The binder covers a largely helical surface of the signal recognition particle 19 kDa protein from a Thermoprotei archaeon. Hydrophobic side chains lie among charged ones there, and loops complete the site.

Target sequence: MKGRDYLVIWPVYFDLNRSRSEGRKVAKKYAIPNPSLRDLVEAIKKLGLEHIVEENKYYPKFWWLYKGRVLVKKREPKSKLLKKIGEILRSSYELSGKRK

Starting nanobody: EVQLLESGGGLVQAGDSLRLSCAASGRTSSIFRMGWFRQAPGKEREFVAAIILKYGVEYYADSVKGRFTISRDNAKNTVYLQMNSLKPEDTAIYYCAAELGPYDGGRSSYDGYYYWGQGTQVTVSS

Computed backbone of the complex, before any changes:
């Protein structure tokens, strides 16, 4: 049942306002301003990915800013998964009423 | 370059269904997202539905959610808009649109769709 079968995904991975040393793990074109746990969960659901939401985990470096994470069943390399999630986060952000 | 050809528009009665098609040709392997927009007389063009071709992820405007379904046939480079339970307020010119992949690197994500079809008229009478 365990950690080796799941990849840990934090919202900060996709935060346009953070540097890579601060926790962003994707290029800025795959990032959005102020990603929430809800944004992340919705993107993962849209991709049809098996996952577990852990609402009461804190990102260690910025525990006061980022609460919650998602465990995604590992079916591909993490870097490929993060790109997919980032593409959906960007697309959802662009379509959520910020564009005409 | 990409060319988009819509078809399937027409005149129908309220409550009817209609299926729009949009066939893409040209540099279709670069297309990231396709969608439908509509413009009624005297109104601004509005988003209807979109699909990310690579992942099959669908998006809908609230006004059509539950009534319209976007789908794709990647082998034919075609997207469809199945419109059910049509209402007179759905009357508009429906435009197919396509966005190339996110390789632009700049702020082009704010411009949205780059390629557009010529539109197909949908008229729903009461």
């Amino acid at each position: 049942m365990k950690g080796r079968d799941y990849l840990v995904i934090w919202p900060v991975y996709f935060d346009l306002n953070r540097s890579r040393s601060e926790g962003r793990k994707v290029a800025k074109k795959y990032a959005i301003p102020n990603p929430s746990l809800r944004d992340l969960v919705e993107a993962i659901k849209k991709l049809g990915l098996e996952h577990i939401v852990e609402e009461n985990k804190y990102y260690p470096k910025f525990w006061w800013l980022y609460k919650g994470r998602v465990l995604v069943k590992k079916r591909e390399p993490k870097s490929k998964l993060l790109k997919k999630i980032g593409e959906i986060l960007r697309s959802s952000y662009e379509l959520s009423g910020k564009r005409k | 370059e990409v060319q988009l050809l819509e078809s399937g528009g027409g005149l129908v009665q309220a409550g009817d269904s209609l299926r729009l098609s949009c066939a893409a040709s040209g540099r279709t392997s670069s297309i990231f997202r396709m969608g439908w927009f509509r413009q009624a007389p005297g109104k601004e063009r509005e988003f209807v539905a979109a699909i990310i071709l690579k992942y099959g992820v669908e998006y809908y405007a609230d006004s059509v959610k539950g009534r319209f379904t976007i789908s794709r046939d990647n082998a034919k480079n075609t997207v469809y808009l199945q419109m059910n339970s049509l209402k007179p307020e759905d009357t508009a010119i429906y435009y197919c649109a396509a966005e190339l992949g996110p390789y632009d690197g700049g702020r082009s994500s704010y411009d949205g769709y780059y390629y557009w079809g010529q539109g197909t008229q949908v008229t729903v009478s009461s």

Structures and outcomes alike are computed, so even plausible effects on binding remain unmeasured. Numbering is sequential along each chain and follows no antibody scheme. Every edit is made in the binder, on the best design so far, called the baseline.

## Mutant 1

A50F/Y55I alters CDR2 of the starting nanobody, which has no reliable placement on the target. The pair is disfavored by the calculation. Placement stays uncertain, so contacts offer no explanation.

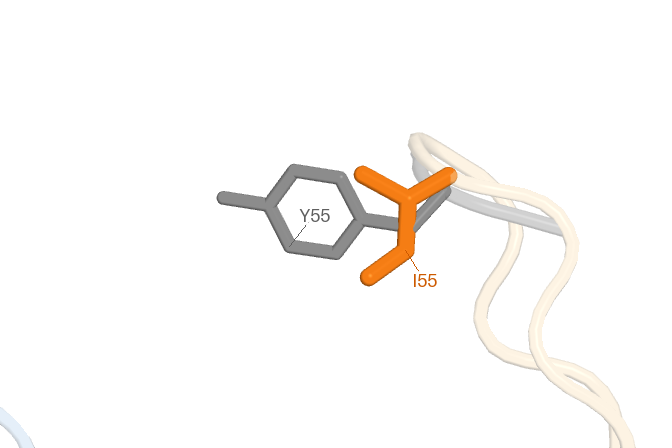
Y55I is overlaid with the old side chain gray and the new one orange; target residues, blue in other close-ups, are too distant to appear. In every panel, a dashed line is a polar contact in that particular model; the description keeps to bonds found in a majority of the models.

## Mutant 2

Y55W enlarges the same tyrosine, whose partners are unknown. Computed binding goes down. Again no dependable pose emerges, and the start remains the baseline.

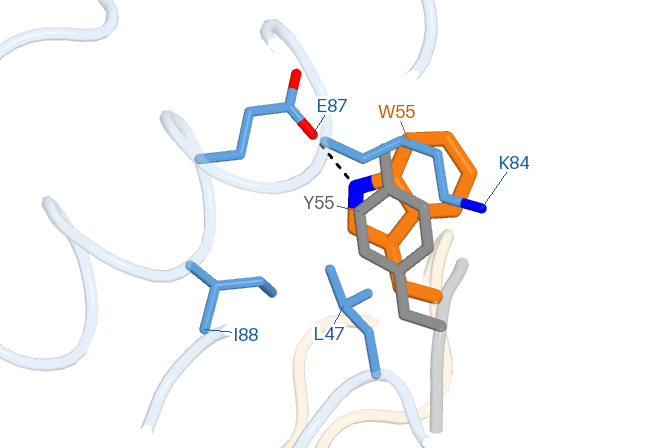
Y55W is shown with target L47, K84, E87 and I88.

## Mutant 3

R33M/D111S removes charges from CDR1 and CDR3, where contacts are still undefined. The mutant outperforms in silico and becomes the baseline. M33 rests against target L95, while S111 finds no lasting partner. Methionine plausibly suits a leucine neighbor better than arginine does, though either edit could be responsible.

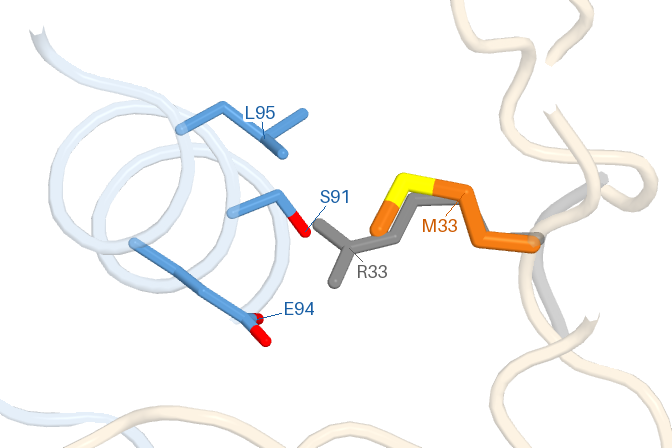
R33M appears beside target S91, E94 and L95.

## Mutant 4

Y103N/S109P changes CDR3, where Y103 grazes target K29 and S109 has no stable contact. The pair is expected to help and is kept. N103 still grazes K29, whereas P109 packs against it and forms a backbone hydrogen bond to target R90. Binder P102 and F37 gain packing on target K29 and K98, respectively. Proline may steady the loop, but its effect is not isolated.

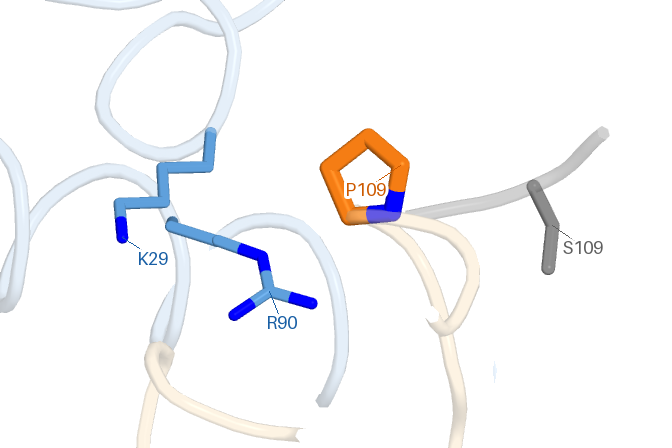
S109P is overlaid near target K29 and R90.

## Mutant 5

P102L/Y110E replaces a CDR3 proline lying against target K29 and Y30, and a tyrosine that contacts target L16 and hydrogen-bonds to the A31 backbone. The mutant underperforms in silico. L102 only brushes target K29 and R90, E110 is disengaged, and binder K54 loses its salt bridge to target E87. Looser CDR3 packing is a likely cause.

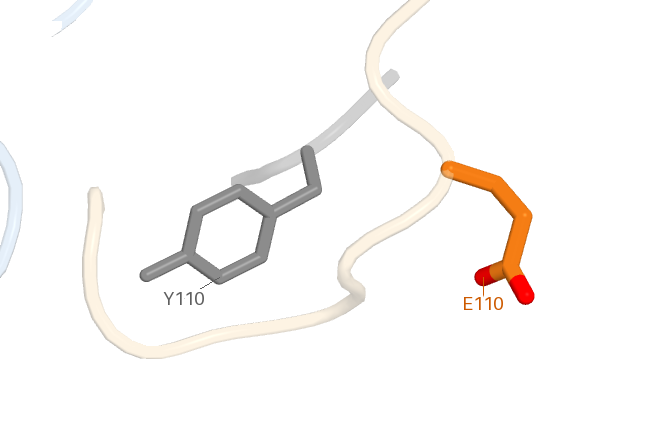
Y110E is overlaid with no target residue in range.

## Mutant 6

M33I/P109S edits the methionine on target L95 and the proline on target K29 and R90. Computed binding goes down sharply. I33 merely skims target S91, and S109 skims R90 and E94. The shorter reach of isoleucine and a more flexible loop may both contribute.

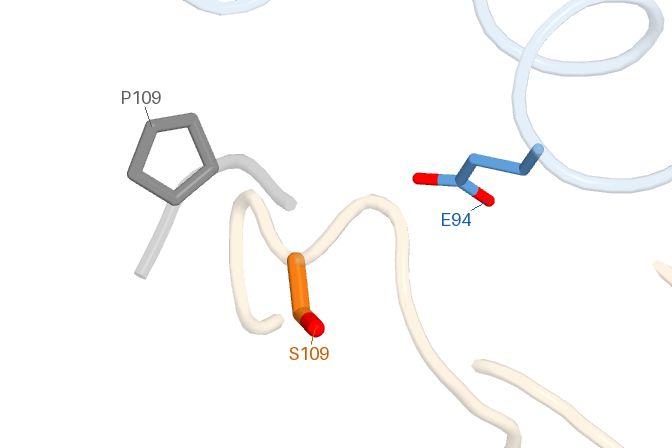
P109S is overlaid beside target E94.

## Mutant 7

V57A trims a CDR2 side chain seated against target K46 and I88. This single edit is strongly disfavored by the calculation, and the binder can no longer be placed reliably. Valine's methyl groups probably fill space that alanine leaves empty.

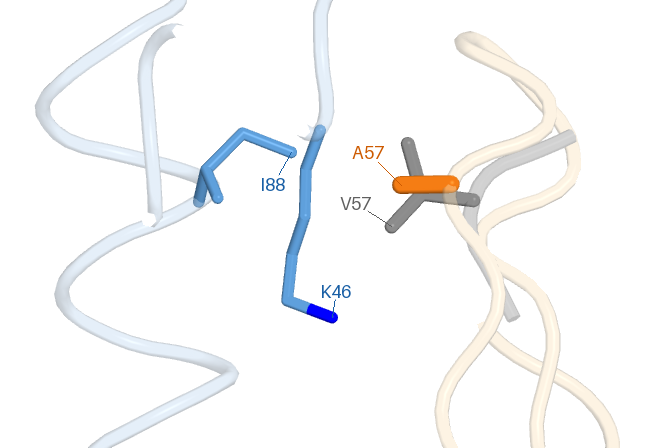
V57A is shown with target K46 and I88.

## Mutant 8

F32N/Y55K removes two rings. F32 in CDR1 lies against target E87, while Y55 contacts target L47, K84, E87 and I88 and hydrogen-bonds to E87. The pair is expected to hurt greatly. No trustworthy pose remains, suggesting that at least one ring anchors the interface.

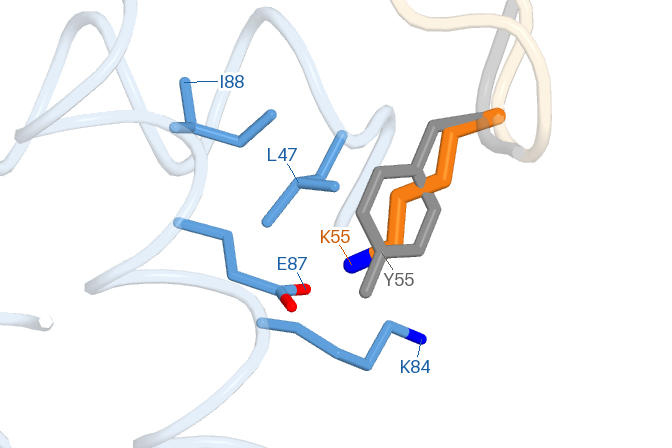
Y55K is laid onto the earlier pose, among target L47, K84, E87 and I88.

## Mutant 9

Y113F removes the hydroxyl from a CDR3 ring in faint contact with target L95 and K98. Computed binding goes up substantially, and the edit joins the baseline. F113 only grazes target E94 and L95, but target R99 gains packing from binder Y59 and a backbone hydrogen bond with binder D62. Local contacts do not explain so large a gain, which may be indirect.

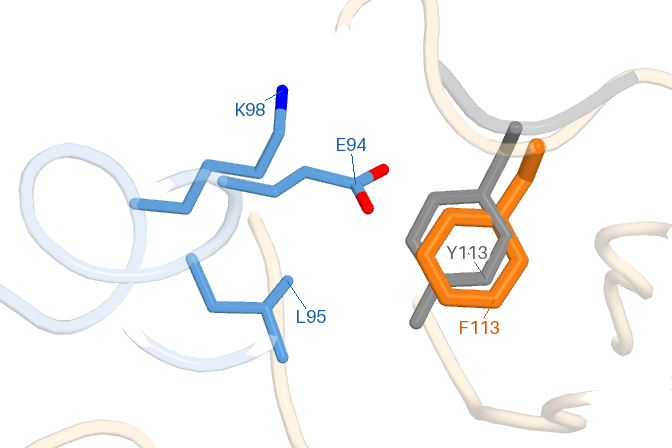
Y113F appears with target E94, L95 and K98.

## Mutant 10

M33Y/E99T/N103V alters CDR1 and CDR3. M33 contacts target S91 and L95, E99 forms a salt bridge with target R90 near the like-charged E94, and N103 hydrogen-bonds to target K29 and Y30. The mutant underperforms badly in silico. In a shifted pose, Y33 keeps L95 and hydrogen-bonds to E94, V103 makes a backbone bond to R90, and T99 is disengaged. The lost polar contacts or the added bulk could be responsible.

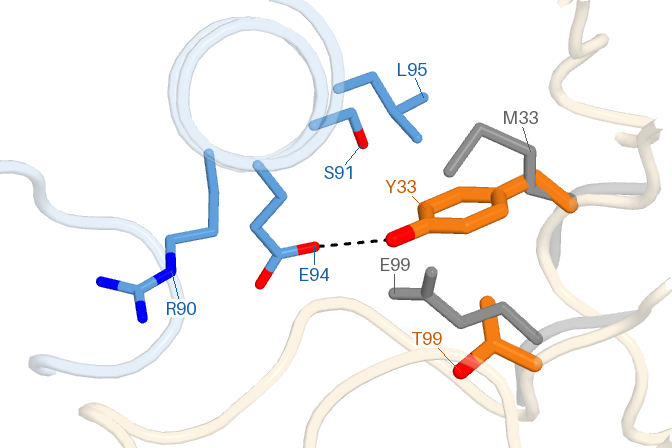
M33Y and E99T are shown with target R90, S91, E94 and L95.

## Mutant 11

E99Q/N103T/G112L changes the same polar pair, partners of target R90, K29 and Y30, plus a CDR3 glycine just reaching target E94. The calculation disfavors it. L112 packs against E94, Q99 brushes it, and T103 makes a backbone bond to R90. These apparently fail to offset the lost salt bridge, hydrogen bonds and packing of framework F47 on target K98 and R99.

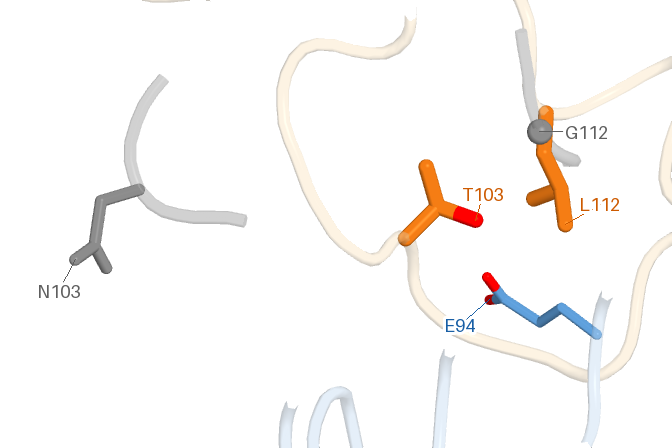
N103T and G112L are overlaid near target E94.

## Mutant 12

G105K/G106L adds side chains to two CDR3 glycines without stable target contacts. Computed binding is essentially unchanged, and the baseline stands. Neither new residue engages the target, which fits the neutral result.

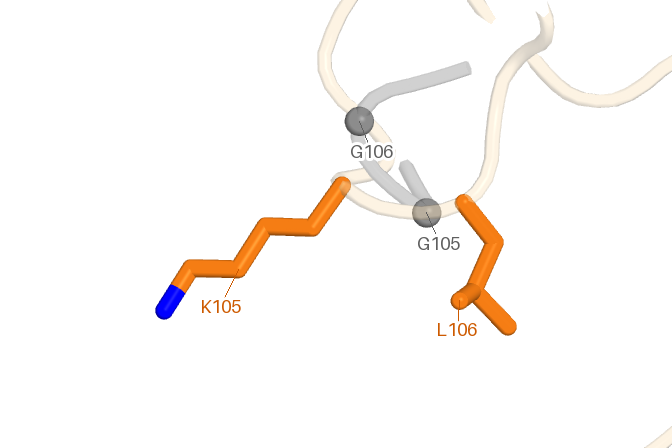
G105K and G106L appear with no target residue nearby.

## Mutant 13

Y59W/E99L/Y110D spans CDR2 and CDR3. Y59 lies across target K46, S91, S92, L95 and R99, hydrogen-bonding to S92. E99 pairs with target R90, and Y110 contacts target A31 and Y93. The combination is expected to hurt severely. The pose shifts, and W59 retains most of tyrosine's partners, but L99 and D110 hold none, and binder D62 releases target R99. Lost CDR3 contacts may matter as much as the larger ring.

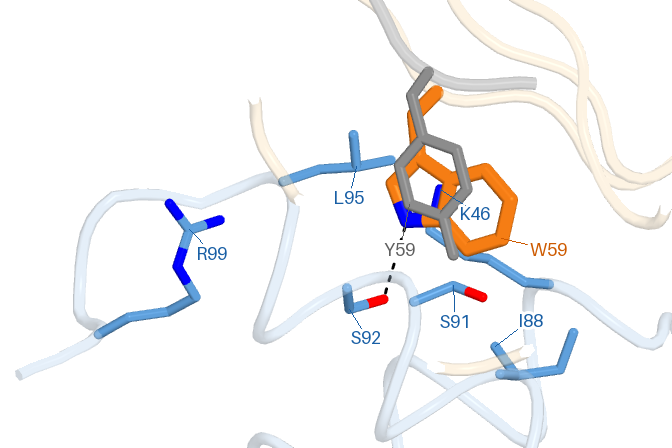
Y59W is shown among target K46, I88, S91, S92, L95 and R99.

## Mutant 14

E58T/Y114D replaces a CDR2 glutamate grazing target K46 and a CDR3 tyrosine with no lasting partner. Computed binding goes down. T58 gains a backbone hydrogen bond to K46, but binder Y59 and D62 both lose target R99, perhaps the greater cost.

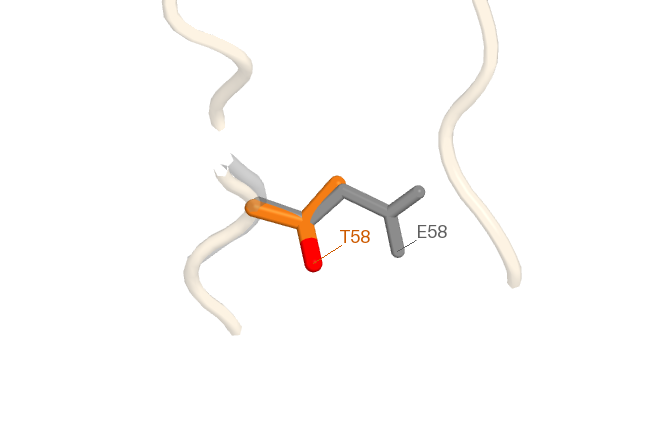
E58T is shown with no target residue close enough to draw.

## Mutant 15

P102L, now alone, replaces the proline on target K29 and Y30. It is disfavored by the calculation. Leucine keeps both partners, yet binder F47 loses target K98 and R99. Proline may therefore matter for loop shape as well as contact.

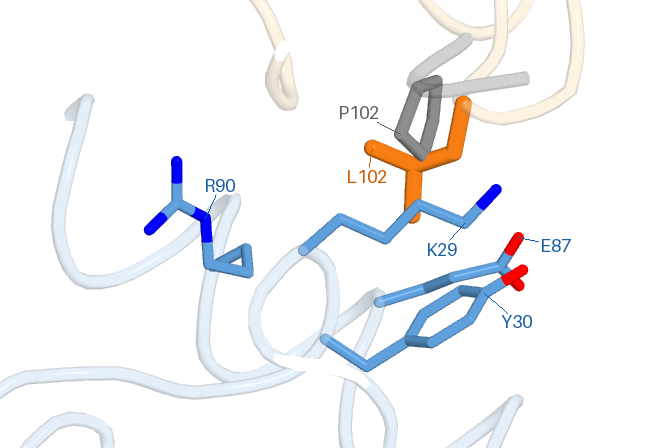
P102L appears with target K29, Y30, E87 and R90.

## Mutant 16

G106L/Y110L/S111E edits two CDR3 positions without stable contacts, along with Y110, which touches target Y93 and bonds to the A31 backbone. The mutant is favored by the calculation and becomes the baseline. The pose shifts, and L106 nestles against target L16, P33, R90 and Y93, while L110 and E111 stay unengaged. Binder Y59, N103 and R107 gain hydrogen bonds involving backbone atoms with target I88, R90 and E94, respectively. Because L106 finds no partner in mutant 12, its fit on this largely hydrophobic patch probably depends on the accompanying edits.

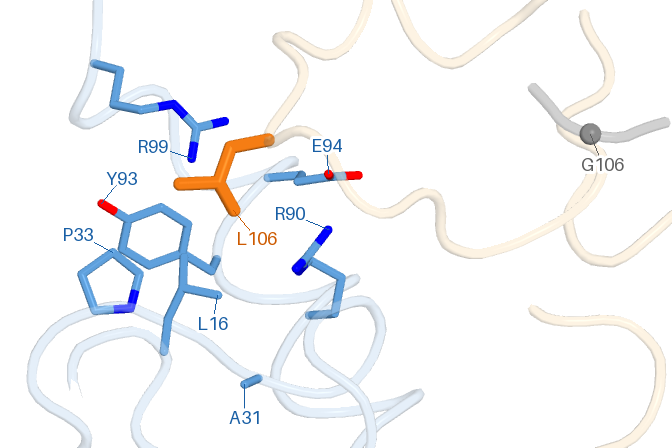
G106L is overlaid near target L16, P33, R90 and Y93.

## Mutant 17

Y59R/L106R replaces the tyrosine spanning target K46, S91, S92 and L95 and the leucine on target L16, P33, R90 and Y93. Computed binding goes down steeply, and no reliable pose survives. Both patches already include a positive residue, so repulsion may compound the loss of packing.

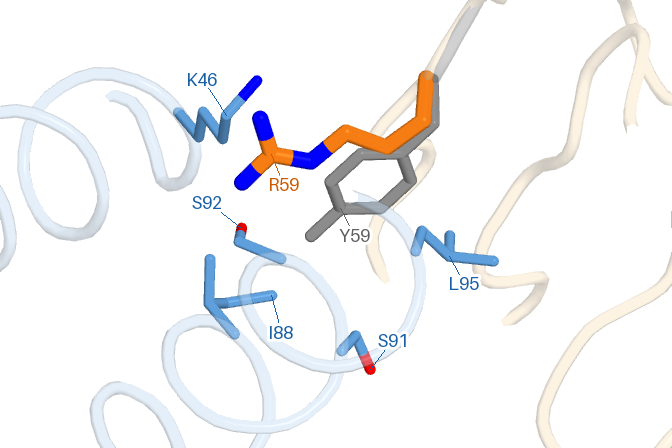
Y59R is laid onto the earlier pose, beside target K46, I88, S91, S92 and L95.

## The resulting design

Mutant 16 is the best overall and far outperforms the start in silico, with a confidently predicted interface. It carries R33M/Y103N/G106L/S109P/Y110L/D111E/Y113F.

Final sequence: EVQLLESGGGLVQAGDSLRLSCAASGRTSSIFMMGWFRQAPGKEREFVAAIILKYGVEYYADSVKGRFTISRDNAKNTVYLQMNSLKPEDTAIYYCAAELGPNDGLRSPLEGFYYWGQGTQVTVSS

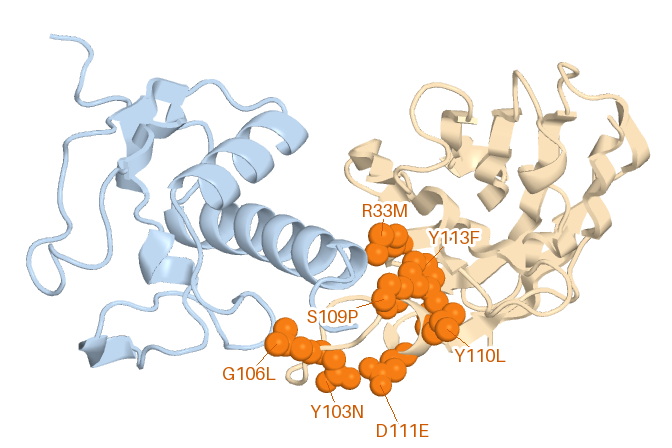
The final complex shows the target in pale blue and the binder in pale orange, with side chains changed from the start as orange spheres.

## What the target wants

The predictions favor aromatic and aliphatic CDR2 side chains on the target's helices: tyrosine at 55 against L47, K84, E87 and I88, valine at 57 against K46 and I88, and tyrosine at 59 around S92. Binder F32 and K54 meet target E87 through packing and a salt bridge, while binder M33, F47, P109 and F113 give target L95 a nonpolar surround.

In CDR3, the calculations favor proline at 102 against target K29 and Y30, and a loop that presents leucine at 106 to target L16, P33 and Y93. Binder N103 and R107 supply polar contacts to target R90 and E94.

Single edits give the clearest support, favoring V57 over alanine, P102 over leucine, F113 over tyrosine and, in the uncertain starting pose, Y55 over tryptophan. Combined edits argue more tentatively against positive charges at 55, 59 or 106, isoleucine or tyrosine at 33, and removing the glutamate at 99.